Interviewer: An exposed leucine sits on one strand of the target, a nuclear transport factor 2 family protein from Brevundimonas, and our minibinder lies right across it. Here are both chains.

Target: MIAAALISALTVCEPGAVARTAAEAVDAFMAAYNARDLAAAEAVISPGARIGLGAGLQMTGADLIGNYRTHIFLTEPAYVMRPLQQLAVGDTVAQTEAFTGGPQGTFTGLTVYRVKDGCIVEMSVNT

Starting binder: MIIELLSEFFDVLQEFAKGGGRKKDVDYLKKKLDDFDSDKPDEIEEIKEQLDKLANDKDPDDLEDEVLTILELLIEIVAPDPEPPFFDD

Predicted starting complex, target first:
Amino acid sequence: MIAAALISALTVCEPGAVARTAAEAVDAFMAAYNARDLAAAEAVISPGARIGLGAGLQMTGADLIGNYRTHIFLTEPAYVMRPLQQLAVGDTVAQTEAFTGGPQGTFTGLTVYRVKDGCIVEMSVNT
Amino acid sequence: MIIELLSEFFDVLQEFAKGGGRKKDVDYLKKKLDDFDSDKPDEIEEIKEQLDKLANDKDPDDLEDEVLTILELLIEIVAPDPEPPFFDD
């Protein structure tokens, strides 16, 4: 039996808790998002991550997870991200992505992720 | 054409990250940039300069910063600005 207080740390990405490369963390995020697996997404995105969504829009990783929980995972089930090509250098992952099935149609972009100790700590989405 | 340009950059940058990059691959990317129609010619020239730096720098400790600099400049020339649908207002 596991105490509830200790289990609550399993739903938050803690640096170093999961041994994985930067590329593996981004791949896990892609899989979690496309599977609508909120717990898995929360386990790979730091709650304090700096998230940039185009020109000037910034939020935290916790804000992004909240948006998944209250909106995208509920109301946009067909909206998926398809990785096209990935470049990983050190803690940086650049990835071209196609976004399909959403209300704005199909478009592509370049996302740059920063990963620290297995957790995404920065994401810059540029479409 | 923007996705094709990015794909060619990723192919070359990945080879440099593995230690296998070649100056002729940098020359190829610079030619692709000459053919790319952009309203940001200063950023295009800076990418060319950073590609030359990448090709001539023998210090592997510089690699991540040099690739990141090139990626940031690529963002400037390829990302107009449709807002992603993470927020539905």

How do they meet?

Designer: That leucine is the target's Leu87, touched by the binder's Phe10, Leu13 and Gln14. The binder's first and fourth helices rest on the target's sheet, and its tail reaches toward target Leu53 and Leu57. All structures and outcomes here are computed, and none has been tested experimentally.

Interviewer: Each variant is compared with the best design so far, the reference. What does Glu83 to Met do in the binder's tail?

Designer: Predicted binding stays about the same. Glutamate lies against target Leu57, while methionine lies against target Thr127. Removing the charge and changing partners brings no clear advantage, so the starting design remains the reference.

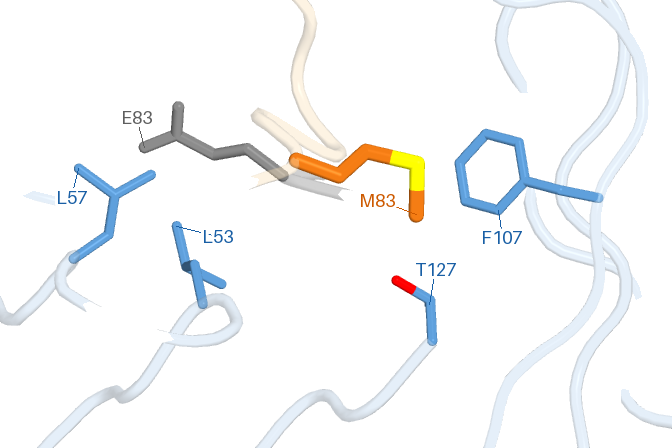
Glu83 to Met near target Leu57 and Thr127, with the old side chain gray, the new one orange and target residues blue. Throughout, dashed lines are the polar contacts of just the one model drawn; a bond that most other predictions lack is treated as absent in the text.

Interviewer: And Ile75 to Val, in the fourth helix?

Designer: This variant is predicted to bind more tightly and becomes the reference. Isoleucine touches target Leu110 and Asn126, and valine keeps only Leu110. However, the binder shifts, bringing its Ile3 onto target Thr96 and its Leu68 onto target Val89. Valine is still hydrophobic but one carbon smaller, which may let the helices settle better against the sheet.

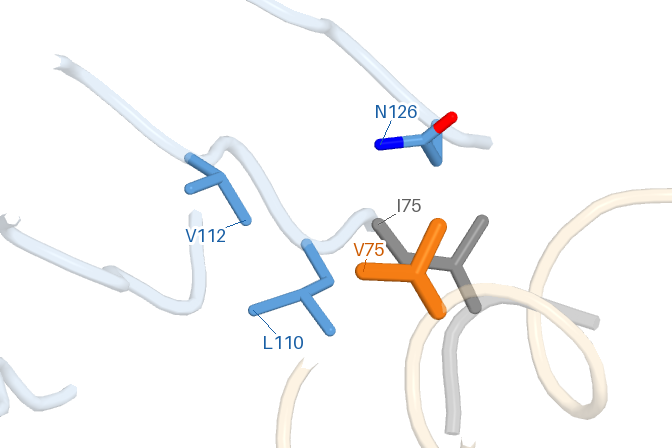
Ile75 to Val beside target Leu110, Val112 and Asn126.

Interviewer: What about Phe10 to Gln, in the first helix?

Designer: It is predicted to bind far more weakly, so Phe10 stays. The ring covers target Gln85, Gln86, Leu87, Ala94, Gln95, Thr96 and Leu110. With glutamine, the binder finds no reliable placement. A flexible, polar side chain probably cannot replace a broad nonpolar face on this patch.

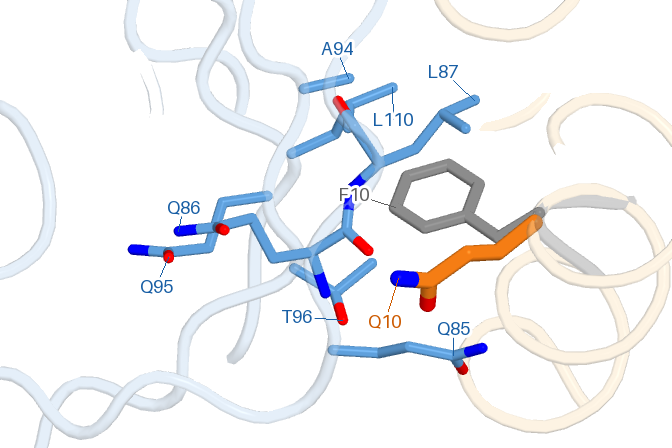
Phe10 to Gln, overlaid on the earlier pose, among target Gln85, Leu87, Ala94, Thr96 and Leu110.

Interviewer: How do Ala17 to Leu and Ala79 to Gln fare together?

Designer: The pair is predicted to bind more tightly, and both mutations enter the reference. In the first helix, Ala17 only grazes target Val89, whereas leucine rests against Leu87 and Val89. In the loop after the fourth helix, Ala79 hardly reaches target Asn126, whereas glutamine lies against it and forms a hydrogen bond. Each longer side chain suits its neighbors, hydrophobic in one case and polar in the other. The pose also shifts, and neither mutation can take the credit alone.

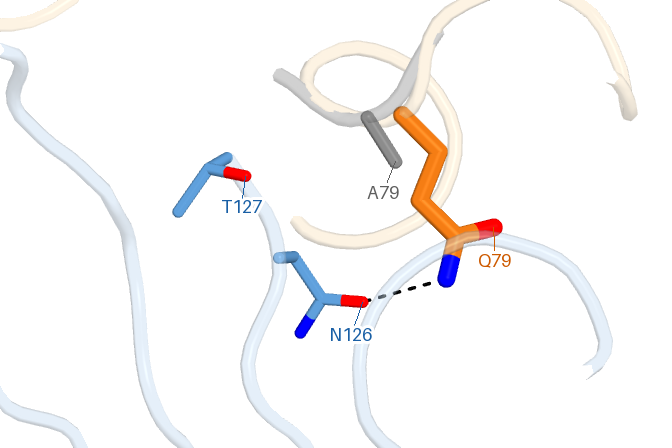
Ala79 to Gln beside target Asn126 and Thr127.

Interviewer: Back in the tail, what happens with Phe86 to Arg?

Designer: Predicted binding hardly changes, and the reference stands. By now Phe86 only brushes target Thr127, and arginine finds no lasting partner. In this pose the ring seems to have little to lose.

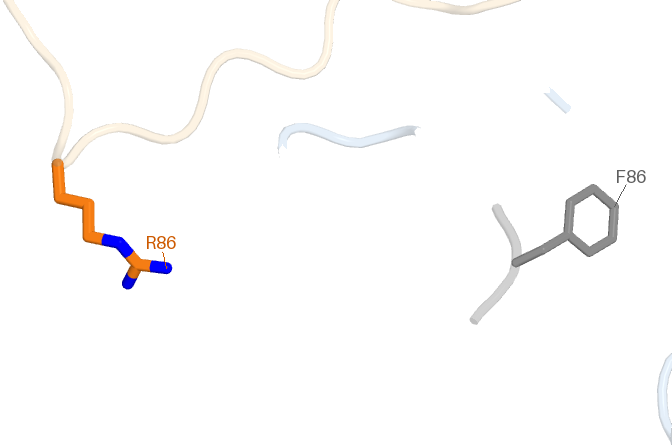
Phe86 to Arg, with the old binder overlaid on the new pose and no target residue close enough to draw.

Interviewer: And its neighbor, Phe87 to His?

Designer: The prediction is again about level, so the mutation is dropped. Phenylalanine skims target Leu57 and Gln104, and the more polar histidine makes no stable contact. Such light touches apparently contribute little.

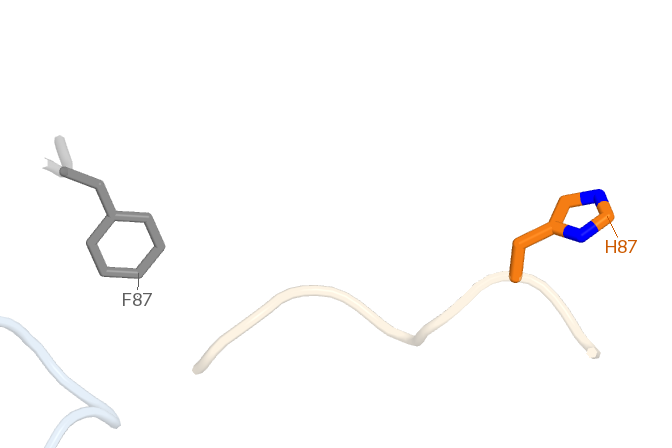
Phe87 to His, with the old binder overlaid on the new pose and no target residue near enough to show.

Interviewer: What does Asp89 to Asn do at the end of the chain?

Designer: It leaves predicted binding much as it is. Neither side chain stays in contact with the target, which likely explains why removing the charge matters so little. Asp89 remains.

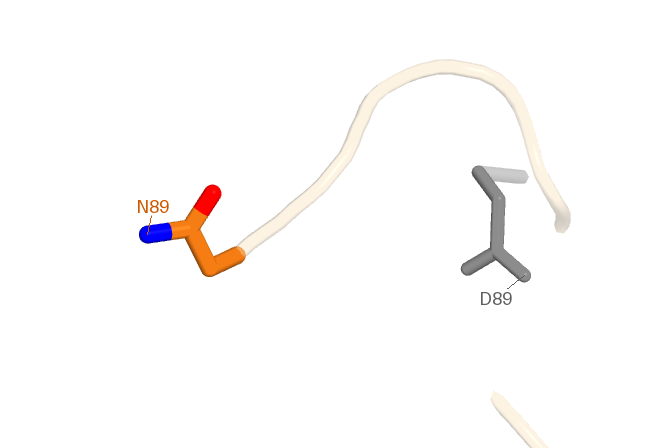
Asp89 to Asn, with the old binder overlaid on the new pose and no target residue within drawing range.

Interviewer: How about Ser7 to Arg, in the first helix?

Designer: The variant is predicted to bind about as tightly as the reference, which keeps serine. Serine forms a hydrogen bond with target Gln85, while the much longer arginine only grazes it. That bond appears dispensable, perhaps because water can satisfy polar groups at an interface's edge.

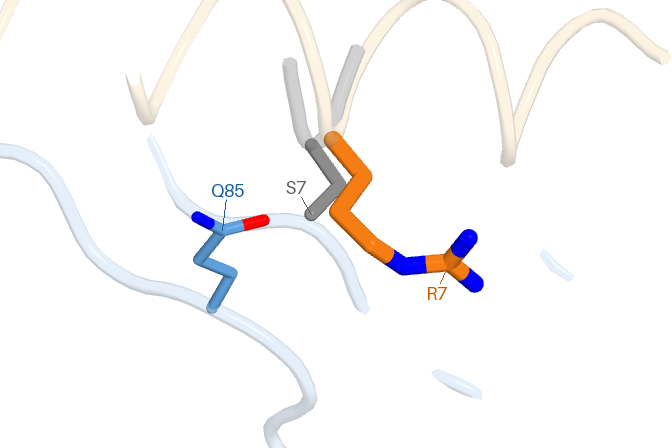
Ser7 to Arg beside target Gln85.

Interviewer: What comes of Leu74 to Phe with Glu83 to Lys?

Designer: There is no clear change in predicted binding, and neither is kept. In the fourth helix, leucine and phenylalanine alike just brush target Leu110. At binder position 83, neither charge finds a steady partner. The first helix loses some contact with target Leu84, Leu87 and Leu110, without evident cost.

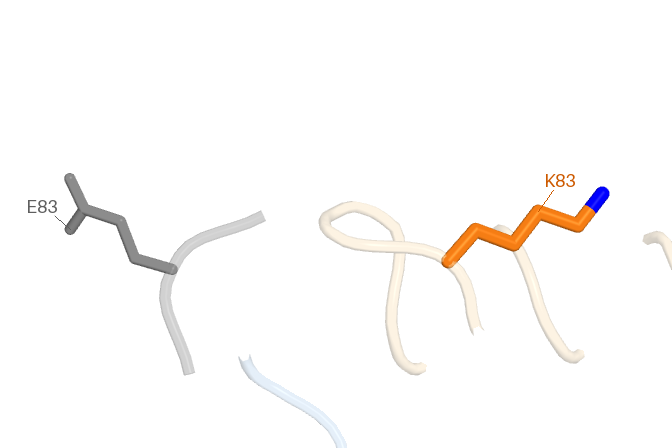
Glu83 to Lys, with the old binder overlaid on the new pose and no target residue close enough to draw.

Interviewer: And Phe10 to Tyr?

Designer: That variant is predicted to bind far more weakly and is set aside. Tyrosine retains much of the phenylalanine's footprint and adds a hydrogen bond to the backbone of target Ala94. But it loses target Gln95 and Leu110, and binder Ile3 leaves target Leu84. I infer that the hydroxyl crowds a close fit, or costs more to strip of water than its bond repays. As with glutamine, this patch seems to resist polar groups.

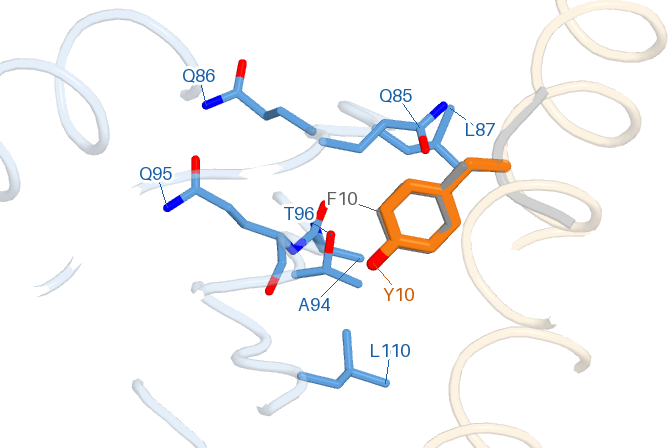
Phe10 to Tyr among target Gln85, Leu87, Ala94, Gln95, Thr96 and Leu110.

Interviewer: What about Gln79 to Tyr, in the binder's loop?

Designer: Here the design is predicted to bind more tightly, making it the new reference. Glutamine's hydrogen bond to target Asn126 goes, but tyrosine spreads over target Gly109, Leu110, Asn126 and Thr127. Glycine has no side chain, which may leave room for a flat ring. Binder Val78 loses target Asn126 as Val75 gains it, and binder Pro82 meets target Gly54 and forms a backbone hydrogen bond with Ala55. Broad coverage seems worth more here than the glutamine's bond.

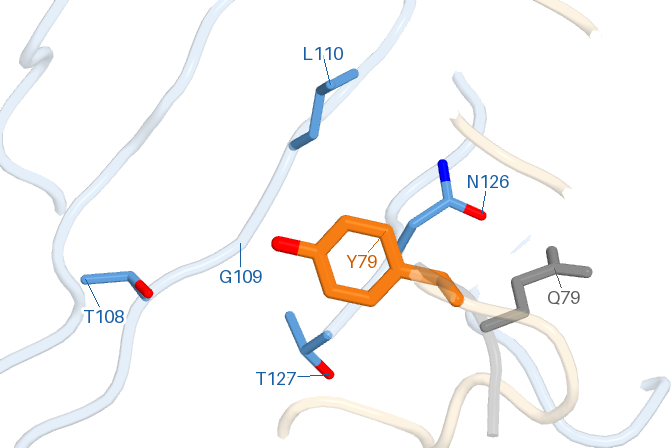
Gln79 to Tyr beside target Gly109, Leu110, Asn126 and Thr127.

Interviewer: What does Val75 to Ser do?

Designer: It is predicted to bind more weakly, so valine stays. Valine sits against target Leu110 and Asn126, while serine only skims those and Val112. Binder Val78 moves in, but binder Tyr79 loses target Gly109 and Leu110, and binder Val67 loses target Val89. Taken with isoleucine, this suggests a space for a modest hydrophobic group, with serine too small or too polar.

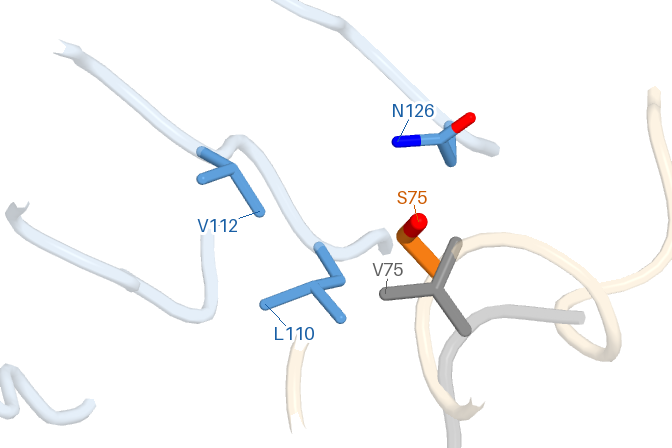
Val75 to Ser beside target Leu110, Val112 and Asn126.

Interviewer: And Asp11 to Asn together with Pro82 to His?

Designer: Predicted binding is roughly unchanged, as is the reference. In the first helix, asparagine preserves aspartate's hydrogen bond to target Gln85, which needs no charge. Histidine gives up proline's contact with target Gly54 and its backbone bond to Ala55, and only grazes Asn126. The pose shifts, with binder Val75 and Tyr79 losing contacts and binder Phe86 reaching target Val112. The contacts don't explain why those losses cost so little.

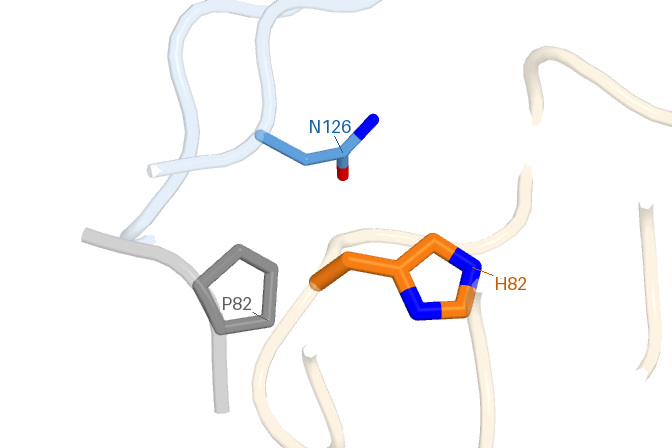
Pro82 to His near target Asn126, with the old binder overlaid on the new pose.

Interviewer: How do Pro84 to Ala and Asp88 to Glu compare?

Designer: Together they are predicted to bind about as well as the reference, and neither is carried forward. Proline rests on target Gly54, Ala55 and Leu57, whereas alanine just touches Leu53 and Gln104. Aspartate's faint contact with target His71 disappears with glutamate. The tail seems able to rearrange cheaply.

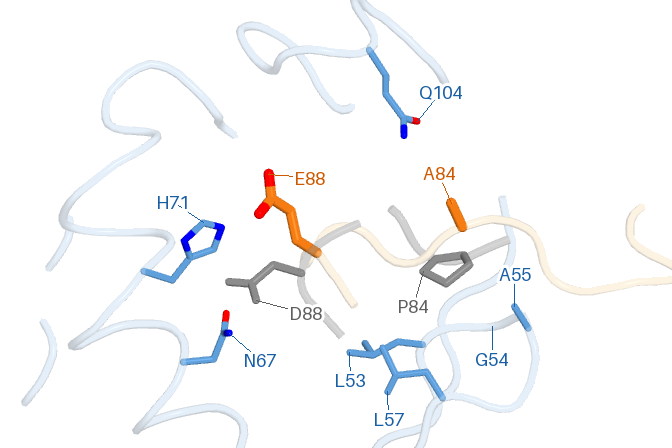
Pro84 to Ala and Asp88 to Glu, with target Leu53, Gly54, Ala55, Leu57, His71 and Gln104.

Interviewer: What about Phe10 to Asn with Glu64 to Thr?

Designer: This pair is predicted to bind far more weakly and is discarded. The ring's patch around target Ala94 and the fourth helix's Glu64 contact with target Val89 give way to no dependable pose at all. The other polar replacements of Phe10 make asparagine the likelier cause, but threonine's effect isn't isolated.

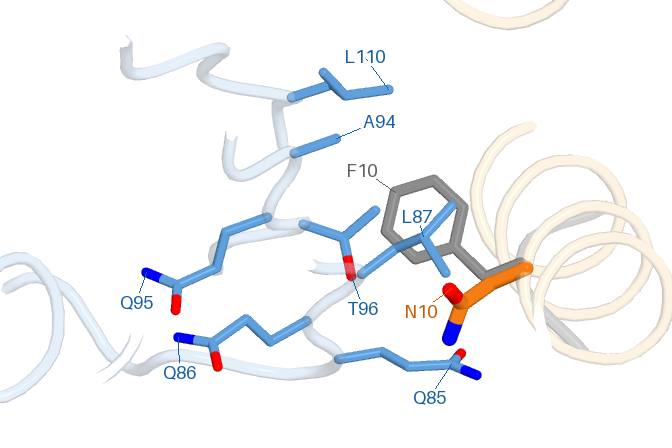
Phe10 to Asn, overlaid on the earlier pose, among target Gln85, Leu87, Ala94, Thr96 and Leu110.

Interviewer: And Leu71 to Phe with Asp89 to Ala?

Designer: The variant is predicted to bind more weakly, so the reference holds. In the fourth helix, phenylalanine touches target Leu87 and Ala94 just as leucine does. Alanine loses aspartate's slight touch on target Leu57, and binder Pro84 leaves target Gly54 and Ala55 as Pro82 settles on Ala55. The ring may be too bulky, since it shares target partners with Phe10, though either mutation could contribute.

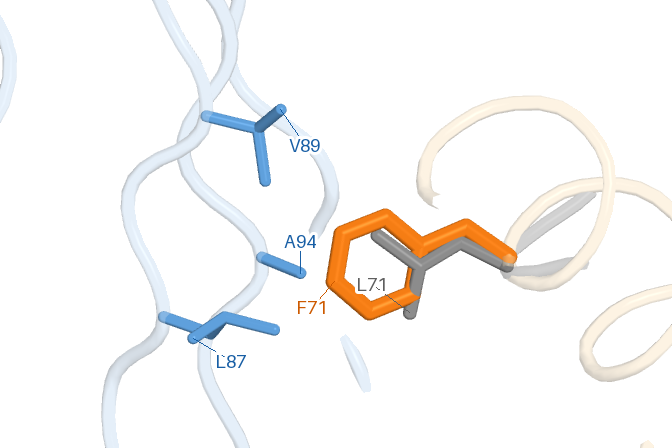
Leu71 to Phe beside target Leu87, Val89 and Ala94.

Interviewer: What happens with Leu6 to Asn and Glu83 to Asp?

Designer: Predicted binding comes out about even, and neither is adopted. In the first helix, asparagine keeps leucine's contacts with target Thr96 and Leu110. Glu83 uses its backbone to hydrogen-bond with target Thr127, whereas aspartate lies against target Gly52 and Gly54 and bonds to the backbone of Leu53, Gly54 and Gly56. The pose shifts and binder Pro82 and Pro84 lose contacts, so gains and losses may cancel.

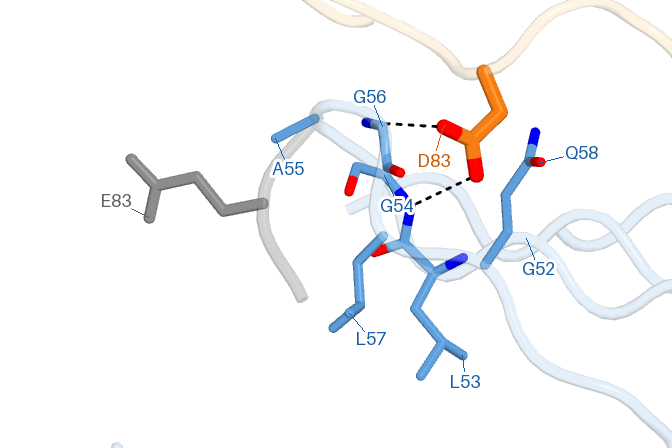
Glu83 to Asp near target Gly52, Leu53, Gly54 and Gly56, with the old binder overlaid on the new pose.

Interviewer: And Phe87 to Leu, in the tail?

Designer: It makes no real difference to predicted binding, and phenylalanine stays. The ring only brushes target Gln104, and leucine has no consistent contact. As with histidine, there seems little to disturb.

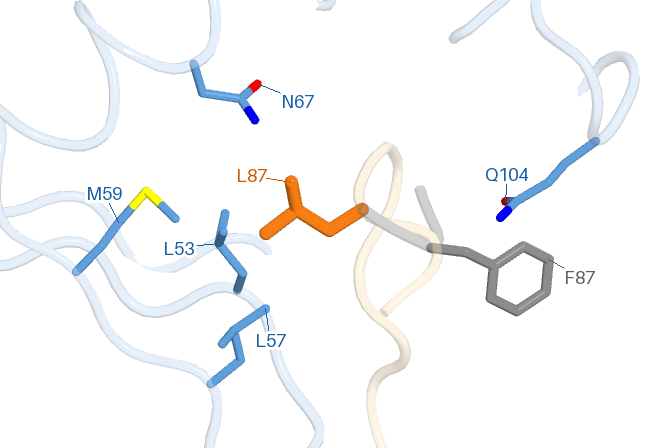
Phe87 to Leu, with target Leu53, Leu57, Met59, Asn67 and Gln104.

Interviewer: Which design comes out best overall?

Designer: The one carrying Ala17 to Leu, Ile75 to Val and Ala79 to Tyr, reached by way of glutamine. It is predicted to bind far more tightly than the start, with a confidently modelled interface.

Final binder: MIIELLSEFFDVLQEFLKGGGRKKDVDYLKKKLDDFDSDKPDEIEEIKEQLDKLANDKDPDDLEDEVLTILELLVEIVYPDPEPPFFDD

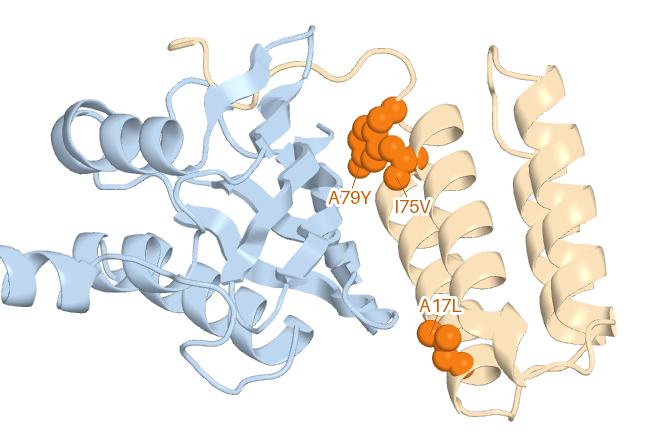
The final complex, with the target pale blue, the binder pale orange and side chains that differ from the start as orange spheres.

Interviewer: So what does this target want from a binder?

Designer: The predictions favor close, largely hydrophobic coverage of its sheet. That means phenylalanine at binder position 10, over target Leu87, Ala94, Thr96 and Leu110, a compact valine at 75 against target Leu110, and a broad tyrosine at 79 across target Gly109 and Asn126. Leucines at binder positions 17 and 71 suit the patch around target Leu87, though that evidence comes from paired mutations.

They disfavor polar replacements at binder position 10, even tyrosine, as well as serine at 75 and possibly extra bulk at 71. The tail from binder position 82 onward tolerates many changes without gaining from them, and an added hydrogen bond is no guarantee of tighter predicted binding.